# Side-chain changes in a minibinder against archease

The target is the protein archease: MMPAFETFEHGADVGVRGFGNTLEEAFANGAKAMFSVMVDIERVEAKDTFEIECSSYDLETLFVEWLNRLLTLAGTERVVFSEFRVHIKDYNLKALALGERFDPKRHEPSVEVKGATYSMLKVEKKNHQFMAQCVVDV

The starting design is a 92-residue minibinder: SRLSLAELDAEFERAERRLEALGVEGEVDIRELREAIREAGVPDRHKRYLYERFLDWYRELMSGKIDEEEFIEKIEDLGERIERMLAFRAAQ

In silico complex, binder last:
Amino acid sequence: MMPAFETFEHGADVGVRGFGNTLEEAFANGAKAMFSVMVDIERVEAKDTFEIECSSYDLETLFVEWLNRLLTLAGTERVVFSEFRVHIKDYNLKALALGERFDPKRHEPSVEVKGATYSMLKVEKKNHQFMAQCVVDV
Amino acid sequence: SRLSLAELDAEFERAERRLEALGVEGEVDIRELREAIREAGVPDRHKRYLYERFLDWYRELMSGKIDEEEFIEKIEDLGERIERMLAFRAAQ
Repeated sequence: MMPAFETFEHGADVGVRGFGNTLEEAFANGAKAMFSVMVDIERVEAKDTFEIECSSYDLETLFVEWLNRLLTLAGTERVVFSEFRVHIKDYNLKALALGERFDPKRHEPSVEVKGATYSMLKVEKKNHQFMAQCVVDV
Repeated sequence: SRLSLAELDAEFERAERRLEALGVEGEVDIRELREAIREAGVPDRHKRYLYERFLDWYRELMSGKIDEEEFIEKIEDLGERIERMLAFRAAQ
């Protein structure tokens, strides 16, 4: 059985990987992986909803744009996210990011993610399973 | 410790010559693909991404992980990605 997401070591940085039965699920779980690097995602309540849209020219660069837009939104709104509802058509993404105001005492922050990169970037489908991954700078 | 764009372009050129020597060809002219990346008026990160994608497929071909037909499909797809990239950025 495949996990929803995982992280992996990449030098001084961190790789993030999301899995799903759909492309949208893999993108959502890749975002969960990224926020799990920064906070204890199990301690983040999905009580506030934020809208995100982004576009790109292929699925791999769309994944990087998705993650970077989430980082920008989280920083601007001073929130952290724990749940994501993603819709992708062609290379256009619309999503809801769900979470709450960042609370450094409750969320157990670990490391800041500075940005998602093109390193180890891959979006693939094998059989009925999707995977999306890249390295994030910490 | 990442290769520079010039180094990636040189690696692409070496791969191009090896593929020519092996008789690997499709509808997309690999020489023209390289030139499209080099001359594109886009930020370096996009050029680097495209160079690296080509070189990844080339390495998979040379190691036997994919065959010639699969490789040709990947580079034709890469050509389409470059066209979409240019159109997408021109519309921004």

The site on archease combines strand residue S55, loop residues S56, Y57, D58, Y91, Y118 and L121, and helical residues E60 and T61. It offers tyrosine rings and a leucine for packing, alongside hydroxyl groups and an acidic pair.

All structures and outcomes described here are computed predictions, and none comes from an experiment. Mutations are always in the binder, and each design is made from and compared with the working design, the best one so far. At the outset this is the starting design, which cannot be placed on the target with confidence.

## Design 1: H46F/R84L/M85I

Binder H46 in helix 3 becomes phenylalanine, while R84 and M85 in helix 4 become leucine and isoleucine. None has an assignable contact beforehand. The combination is computed to be unfavorable. The binder still has no reliable placement, so contacts cannot explain the decline.

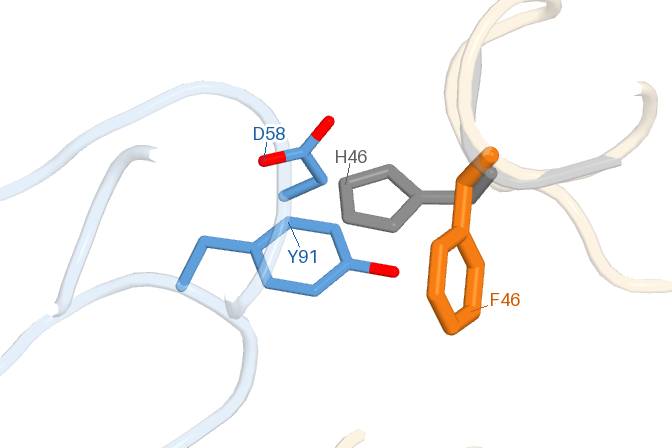
H46F near target D58 and Y91, with the old binder laid onto the new pose, the old side chain in gray, the new one in orange and target residues in blue. Only one of the repeated predictions is pictured each time, with dashes for its possible hydrogen bonds; the text counts only contacts that most of the models share.

## Design 2: R81I/M85W/F88V

These mutations all fall in helix 4, at positions without defined partners, and they remove a charge, add an indole and shrink an aromatic side chain. The computed result is unfavorable. Docking remains uncertain, and no single mutation can be blamed.

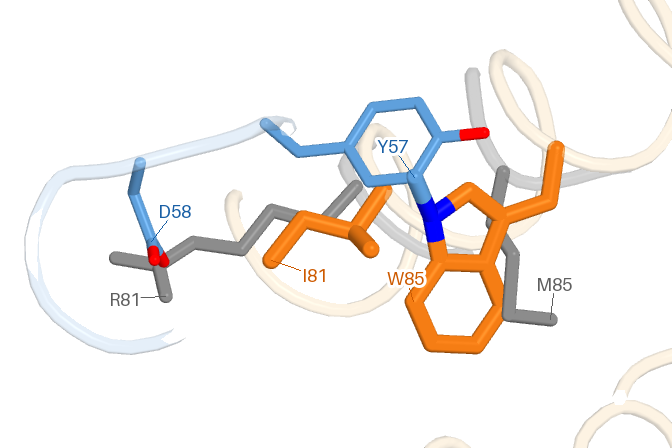
R81I and M85W near target Y57 and D58, with the old binder laid onto the new pose.

## Design 3: Y49Q

Binder Y49 in helix 3, whose partners are unresolved, trades its phenol ring for a flexible amide. This is computed to be unfavorable. The ring may be useful, though there is no trustworthy interface to show how.

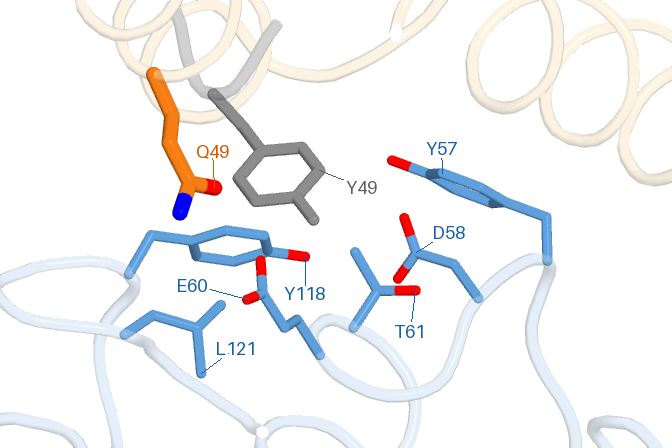
Y49Q among target Y57, D58, E60, T61, Y118 and L121.

## Design 4: Y49F/R81K/R84M

Here the binder loses the hydroxyl of Y49 and the guanidinium groups of R81 and R84, none with established contacts. Together the mutations are computed to be unfavorable. The modelled complex is too uncertain to offer a reason.

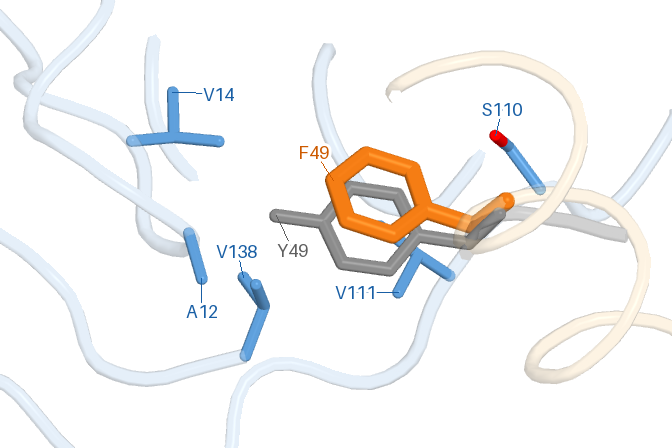
Y49F near target A12, V14, S110, V111 and V138, with the old binder laid onto the new pose.

## Design 5: R45E

This mutation reverses the charge of binder R45 in helix 3, which has no identifiable partner. The effect is computed to be about neutral. The binder's position stays unresolved, and the starting sequence remains the working design.

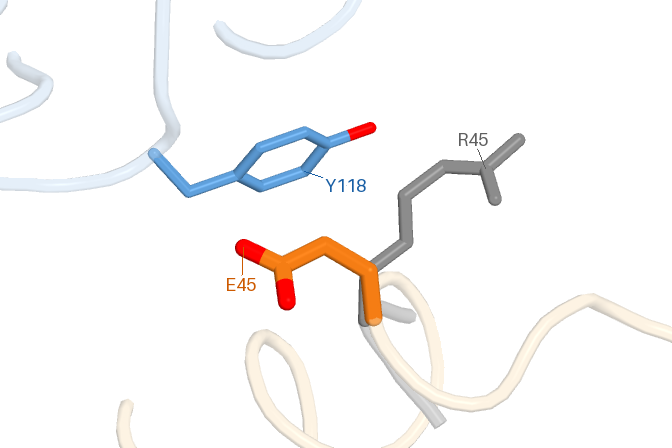
R45E beside target Y118.

## Design 6: R89F

Binder R89, near the end of helix 4 and without a defined contact, becomes phenylalanine. The mutation is computed to be strongly favorable and is carried forward into the working design.

The binder now docks with confidence, with F89 against the target's Y57. Replacing a flexible, charged side chain with a hydrophobic ring plausibly gives that tyrosine a better packing partner and helps settle helices 3 and 4 on the site.

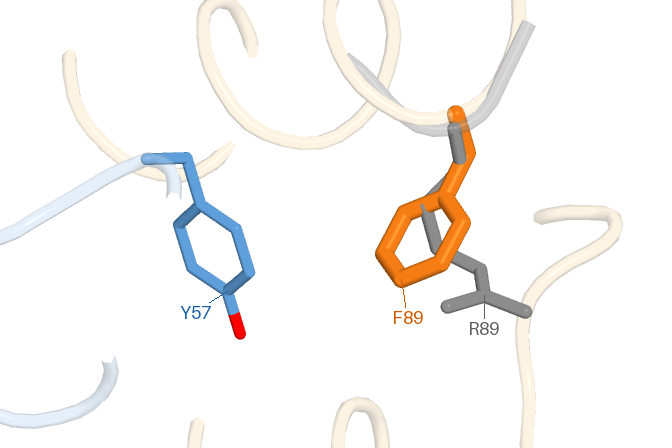
R89F beside target Y57.

## Design 7: H46I/R84W/M85F

In the working design, binder H46 and M85 both lie against the target's Y57, and H46 also hydrogen-bonds to it. Binder R84 bonds to the backbone of that tyrosine and rests on target Y91. Substituting isoleucine at 46, tryptophan at 84 and phenylalanine at 85 is computed to be strongly unfavorable. The complex loses its defined arrangement, perhaps because hydrogen bonds vanish while bulk is added around the same tyrosine.

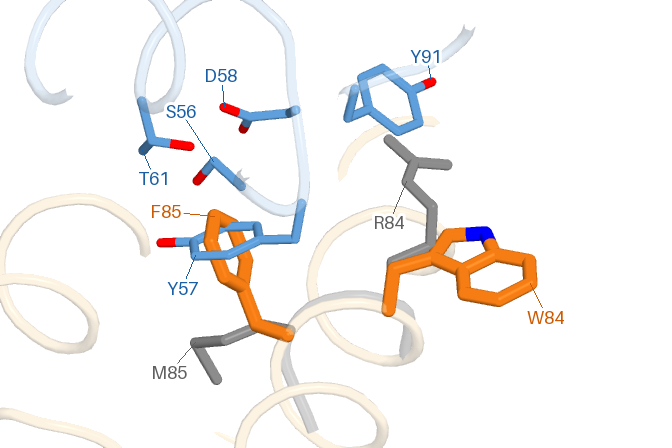
R84W and M85F near target S56, Y57, D58, T61 and Y91, with the variant laid onto the earlier pose.

## Design 8: Y49K

Lysine replaces binder Y49, which hydrogen-bonds to the target's D58 and E60 and packs against its D58, T61, Y118 and L121. The computed effect is strongly unfavorable.

K49 does form salt bridges with target D58 and E60 and still touches T61, Y118 and L121, and binder R84 gains a hydrogen bond to target Y91. The contacts alone therefore do not explain the loss. A flexible, charged chain may be a poor substitute for a flat ring here, even with acids nearby.

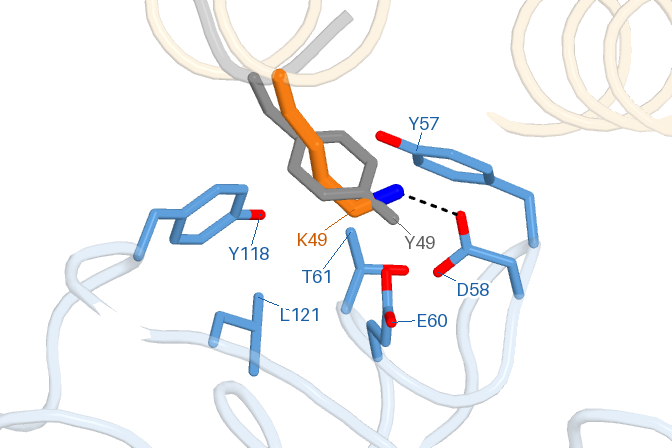
Y49K among target Y57, D58, E60, T61, Y118 and L121.

## Design 9: R84Q

Binder R84, which reaches the backbone of target Y57 and lies along target Y91, is shortened to a neutral glutamine. This is computed to be highly unfavorable. Q84 only grazes the target's Y57, D58 and Y91. An amide can donate hydrogen bonds, but it probably lacks the reach to do so from this position.

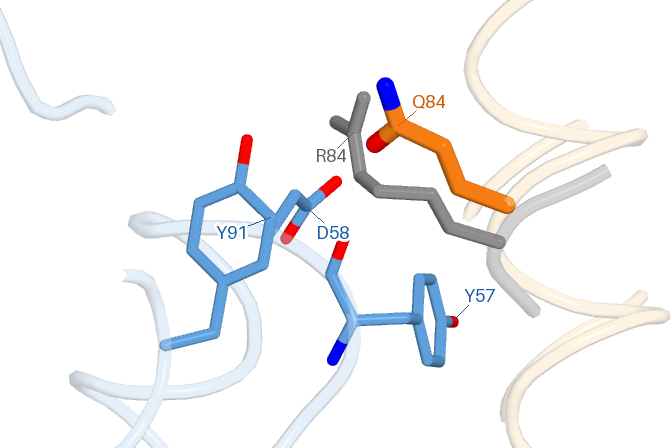
R84Q near target Y57, D58 and Y91.

## Design 10: R84Y

The same arginine, spanning the target's Y57 backbone and Y91, now becomes tyrosine. The mutation is computed to be unfavorable by a wide margin. Y84 keeps the packing against target Y91, and binder R81 picks up contact with target Y57, but the backbone hydrogen bond is gone. Taken with the glutamine result, this suggests that arginine's value lies in supplying packing and a well-placed donor together.

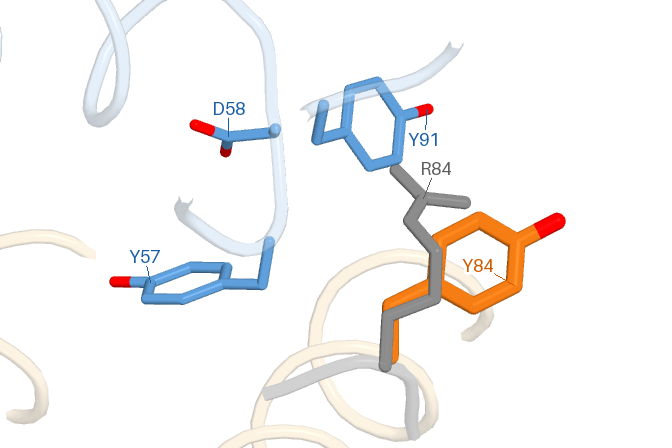
R84Y near target Y57, D58 and Y91.

## Design 11: H46W/R53H/R81N

Binder H46 bonds to and packs against target Y57. Binder R53, also in helix 3, pairs with target E60 and bonds to the backbone of target L121, while binder R81 forms salt bridges with target D58 and E60. Changing them to tryptophan, histidine and asparagine is computed to be strongly unfavorable. No dependable placement survives. Extra bulk at 46 and lost positive charge opposite the acids are both plausible causes, and this design cannot separate them.

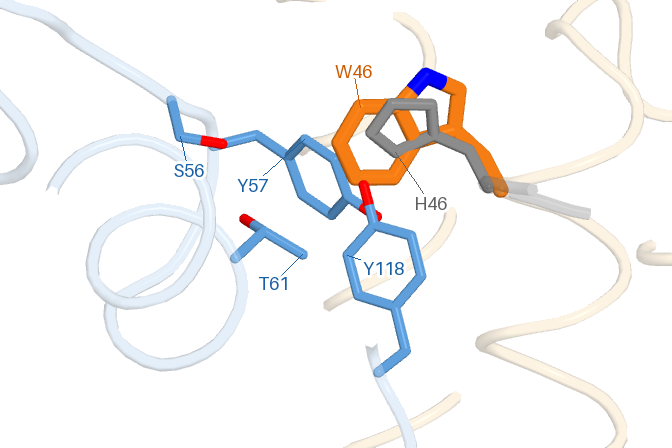
H46W near target S56, Y57, T61 and Y118.

## Design 12: H46Y

Tyrosine alone replaces binder H46, the small ring that touches and hydrogen-bonds to target Y57. The outcome is computed to be strongly unfavorable. Docking becomes uncertain even though tyrosine is also aromatic and can hydrogen-bond, which suggests that the longer side chain does not fit.

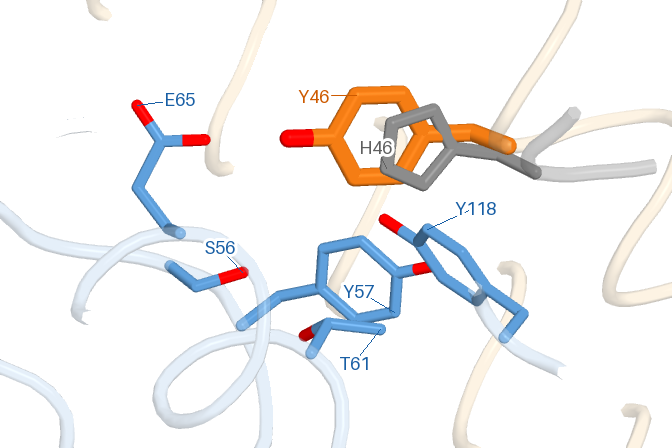
H46Y near target S56, Y57, T61, E65 and Y118.

## Design 13: M85I

Binder M85 rests against target Y57, and isoleucine offers a hydrophobic side chain of similar size. The swap is computed to be highly unfavorable. The binder no longer has a convincing position on the target. Shape is the likely issue, since isoleucine branches near the backbone and cannot extend and bend along a ring as methionine can.

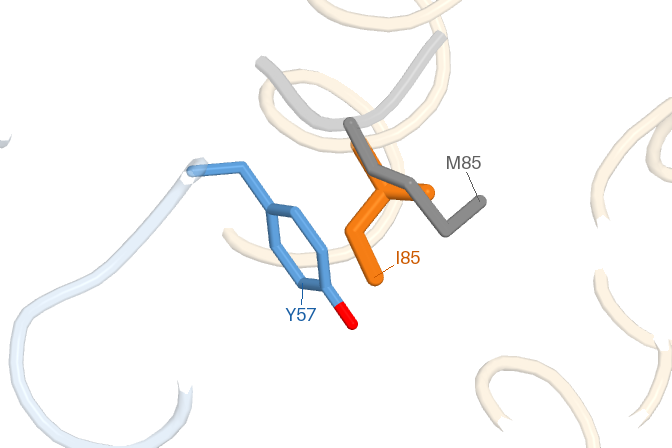
M85I beside target Y57.

## Design 14: H46P/Y49H/F88H

Proline replaces binder H46, a partner of target Y57. Histidines replace binder Y49, which sits between the target's acidic pair and its Y118 and L121, and binder F88, which covers target S55, S56 and Y57. The set is computed to be roughly neutral and is not carried forward.

P46 makes only glancing contact with target Y57 and Y118. H49 bonds to target E60 and packs against Y118 and L121, while H88 stays on target Y57. Binder R53 loses its bond to the target's L121 backbone and pairs with target E124, though it also presses against the like-charged target K122. Gains and losses may cancel. At least in this combination, the hydrogen bond from binder H46 is dispensable.

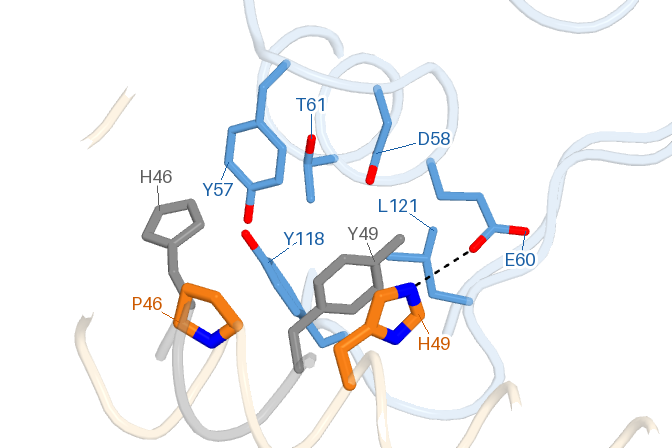
Y49H and H46P among target Y57, D58, E60, T61, Y118 and L121.

## Design 15: R45M/Y49M/F88Q

Binder R45 just brushes target Y118, whereas binder Y49 bonds to the acidic pair and binder F88 lies across target S55 to Y57. Methionines at 45 and 49 with glutamine at 88 are computed to be strongly unfavorable. The interface can no longer be modelled reliably. Replacing both rings with flexible chains is a plausible cause, although the mutations are not tested separately.

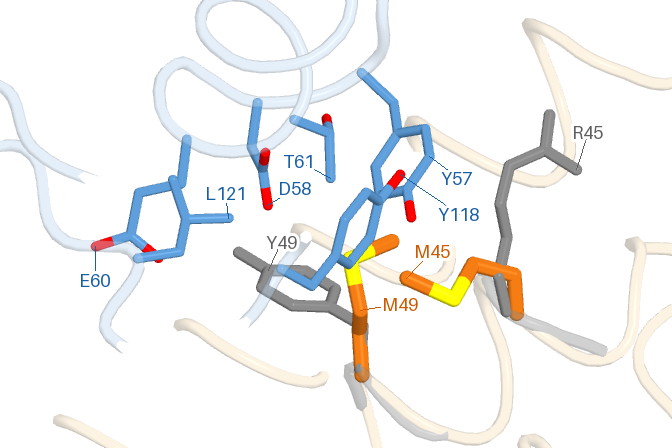
Y49M and R45M near target Y57, D58, E60, T61, Y118 and L121, with the variant laid onto the earlier pose.

## Design 16: R45E/Y49H/F88H

The same binder positions now take glutamate at 45, where arginine skims target Y118, and histidines at 49 and 88, where the old rings meet the acidic pair and target S55 to Y57, respectively. This combination is computed to be favorable, and it joins R89F in the working design.

E45 packs against target Y118. H49 hydrogen-bonds to target D58 and contacts E60, T61 and Y118, and H88 lies against target S56 and Y57. Binder R84 adds packing with target Y57 and a hydrogen bond to target Y91, while binder R53 gives up its links to target E60 and L121.

Histidine probably suits 49 and 88 because it retains a flat ring beside polar target groups. Still, no single mutation earns the credit: R45E was neutral in the starting design, and the same histidines were neutral alongside H46P.

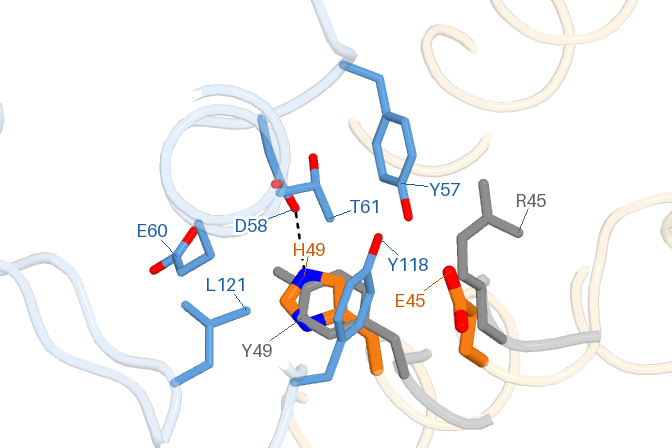
Y49H and R45E among target Y57, D58, E60, T61, Y118 and L121.

## Design 17: M85Y

Binder M85, still packed against target Y57, becomes tyrosine. The computed outcome is strongly unfavorable. Y85 touches target T61 as well as Y57, but binder H49 loses T61, switches its hydrogen bond from target D58 to E60 and meets target L121. Binder R53 also comes against target E60. The rigid ring may be displacing its neighbor, consistent with a preference for a slim, adaptable chain at 85.

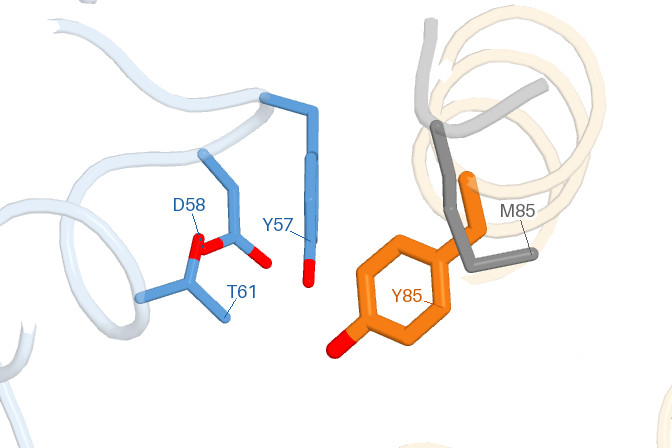
M85Y near target Y57, D58 and T61.

## R45E/Y49H/F88H/R89F and what archease wants

The best design overall is design 16, computed to be far more favorable than the start and modelled with a confident interface: SRLSLAELDAEFERAERRLEALGVEGEVDIRELREAIREAGVPDEHKRHLYERFLDWYRELMSGKIDEEEFIEKIEDLGERIERMLAHFAAQ

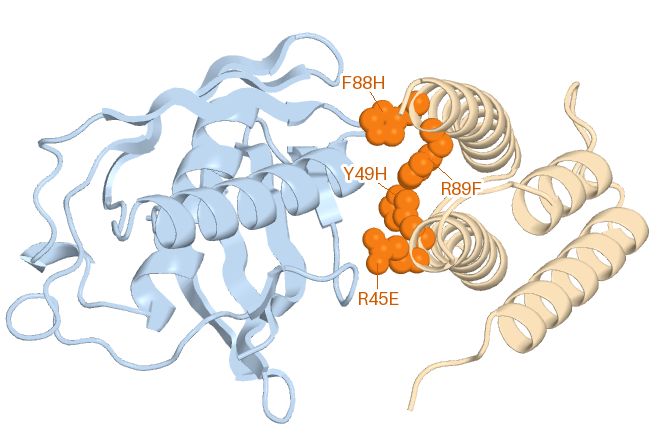
The whole final complex, with the target in pale blue, the binder in pale orange and the side chains that differ from the start as orange spheres.

The predictions favor a binder that surrounds the target's Y57, here with binder H46, R84, M85 and H88. They also favor phenylalanine over arginine at binder position 89. That is the only single mutation to give a large gain, although F89 is not among the main contacts of the final model.

At binder position 84 they favor arginine, which reaches both the target's Y57 backbone and Y91, and at 85 a flexible, unbranched methionine. Position 46 suits a compact histidine, which in the final model bonds to target Y57 and Y118. Position 88 accommodates either a phenylalanine or a histidine ring.

Opposite the target's D58 and E60, the favored arrangement has a hydrogen-bonding ring at binder position 49, either tyrosine or histidine. Binder R81 supplies the salt bridges, though it is never mutated alone. Binder E45 extends the interface onto target Y118, with a benefit seen only in combination.

The predictions argue against large aromatics at binder positions 46 and 85, isoleucine at 85, flexible chains at 49 even when their charge matches, and replacements at 84 that give up the backbone hydrogen bond.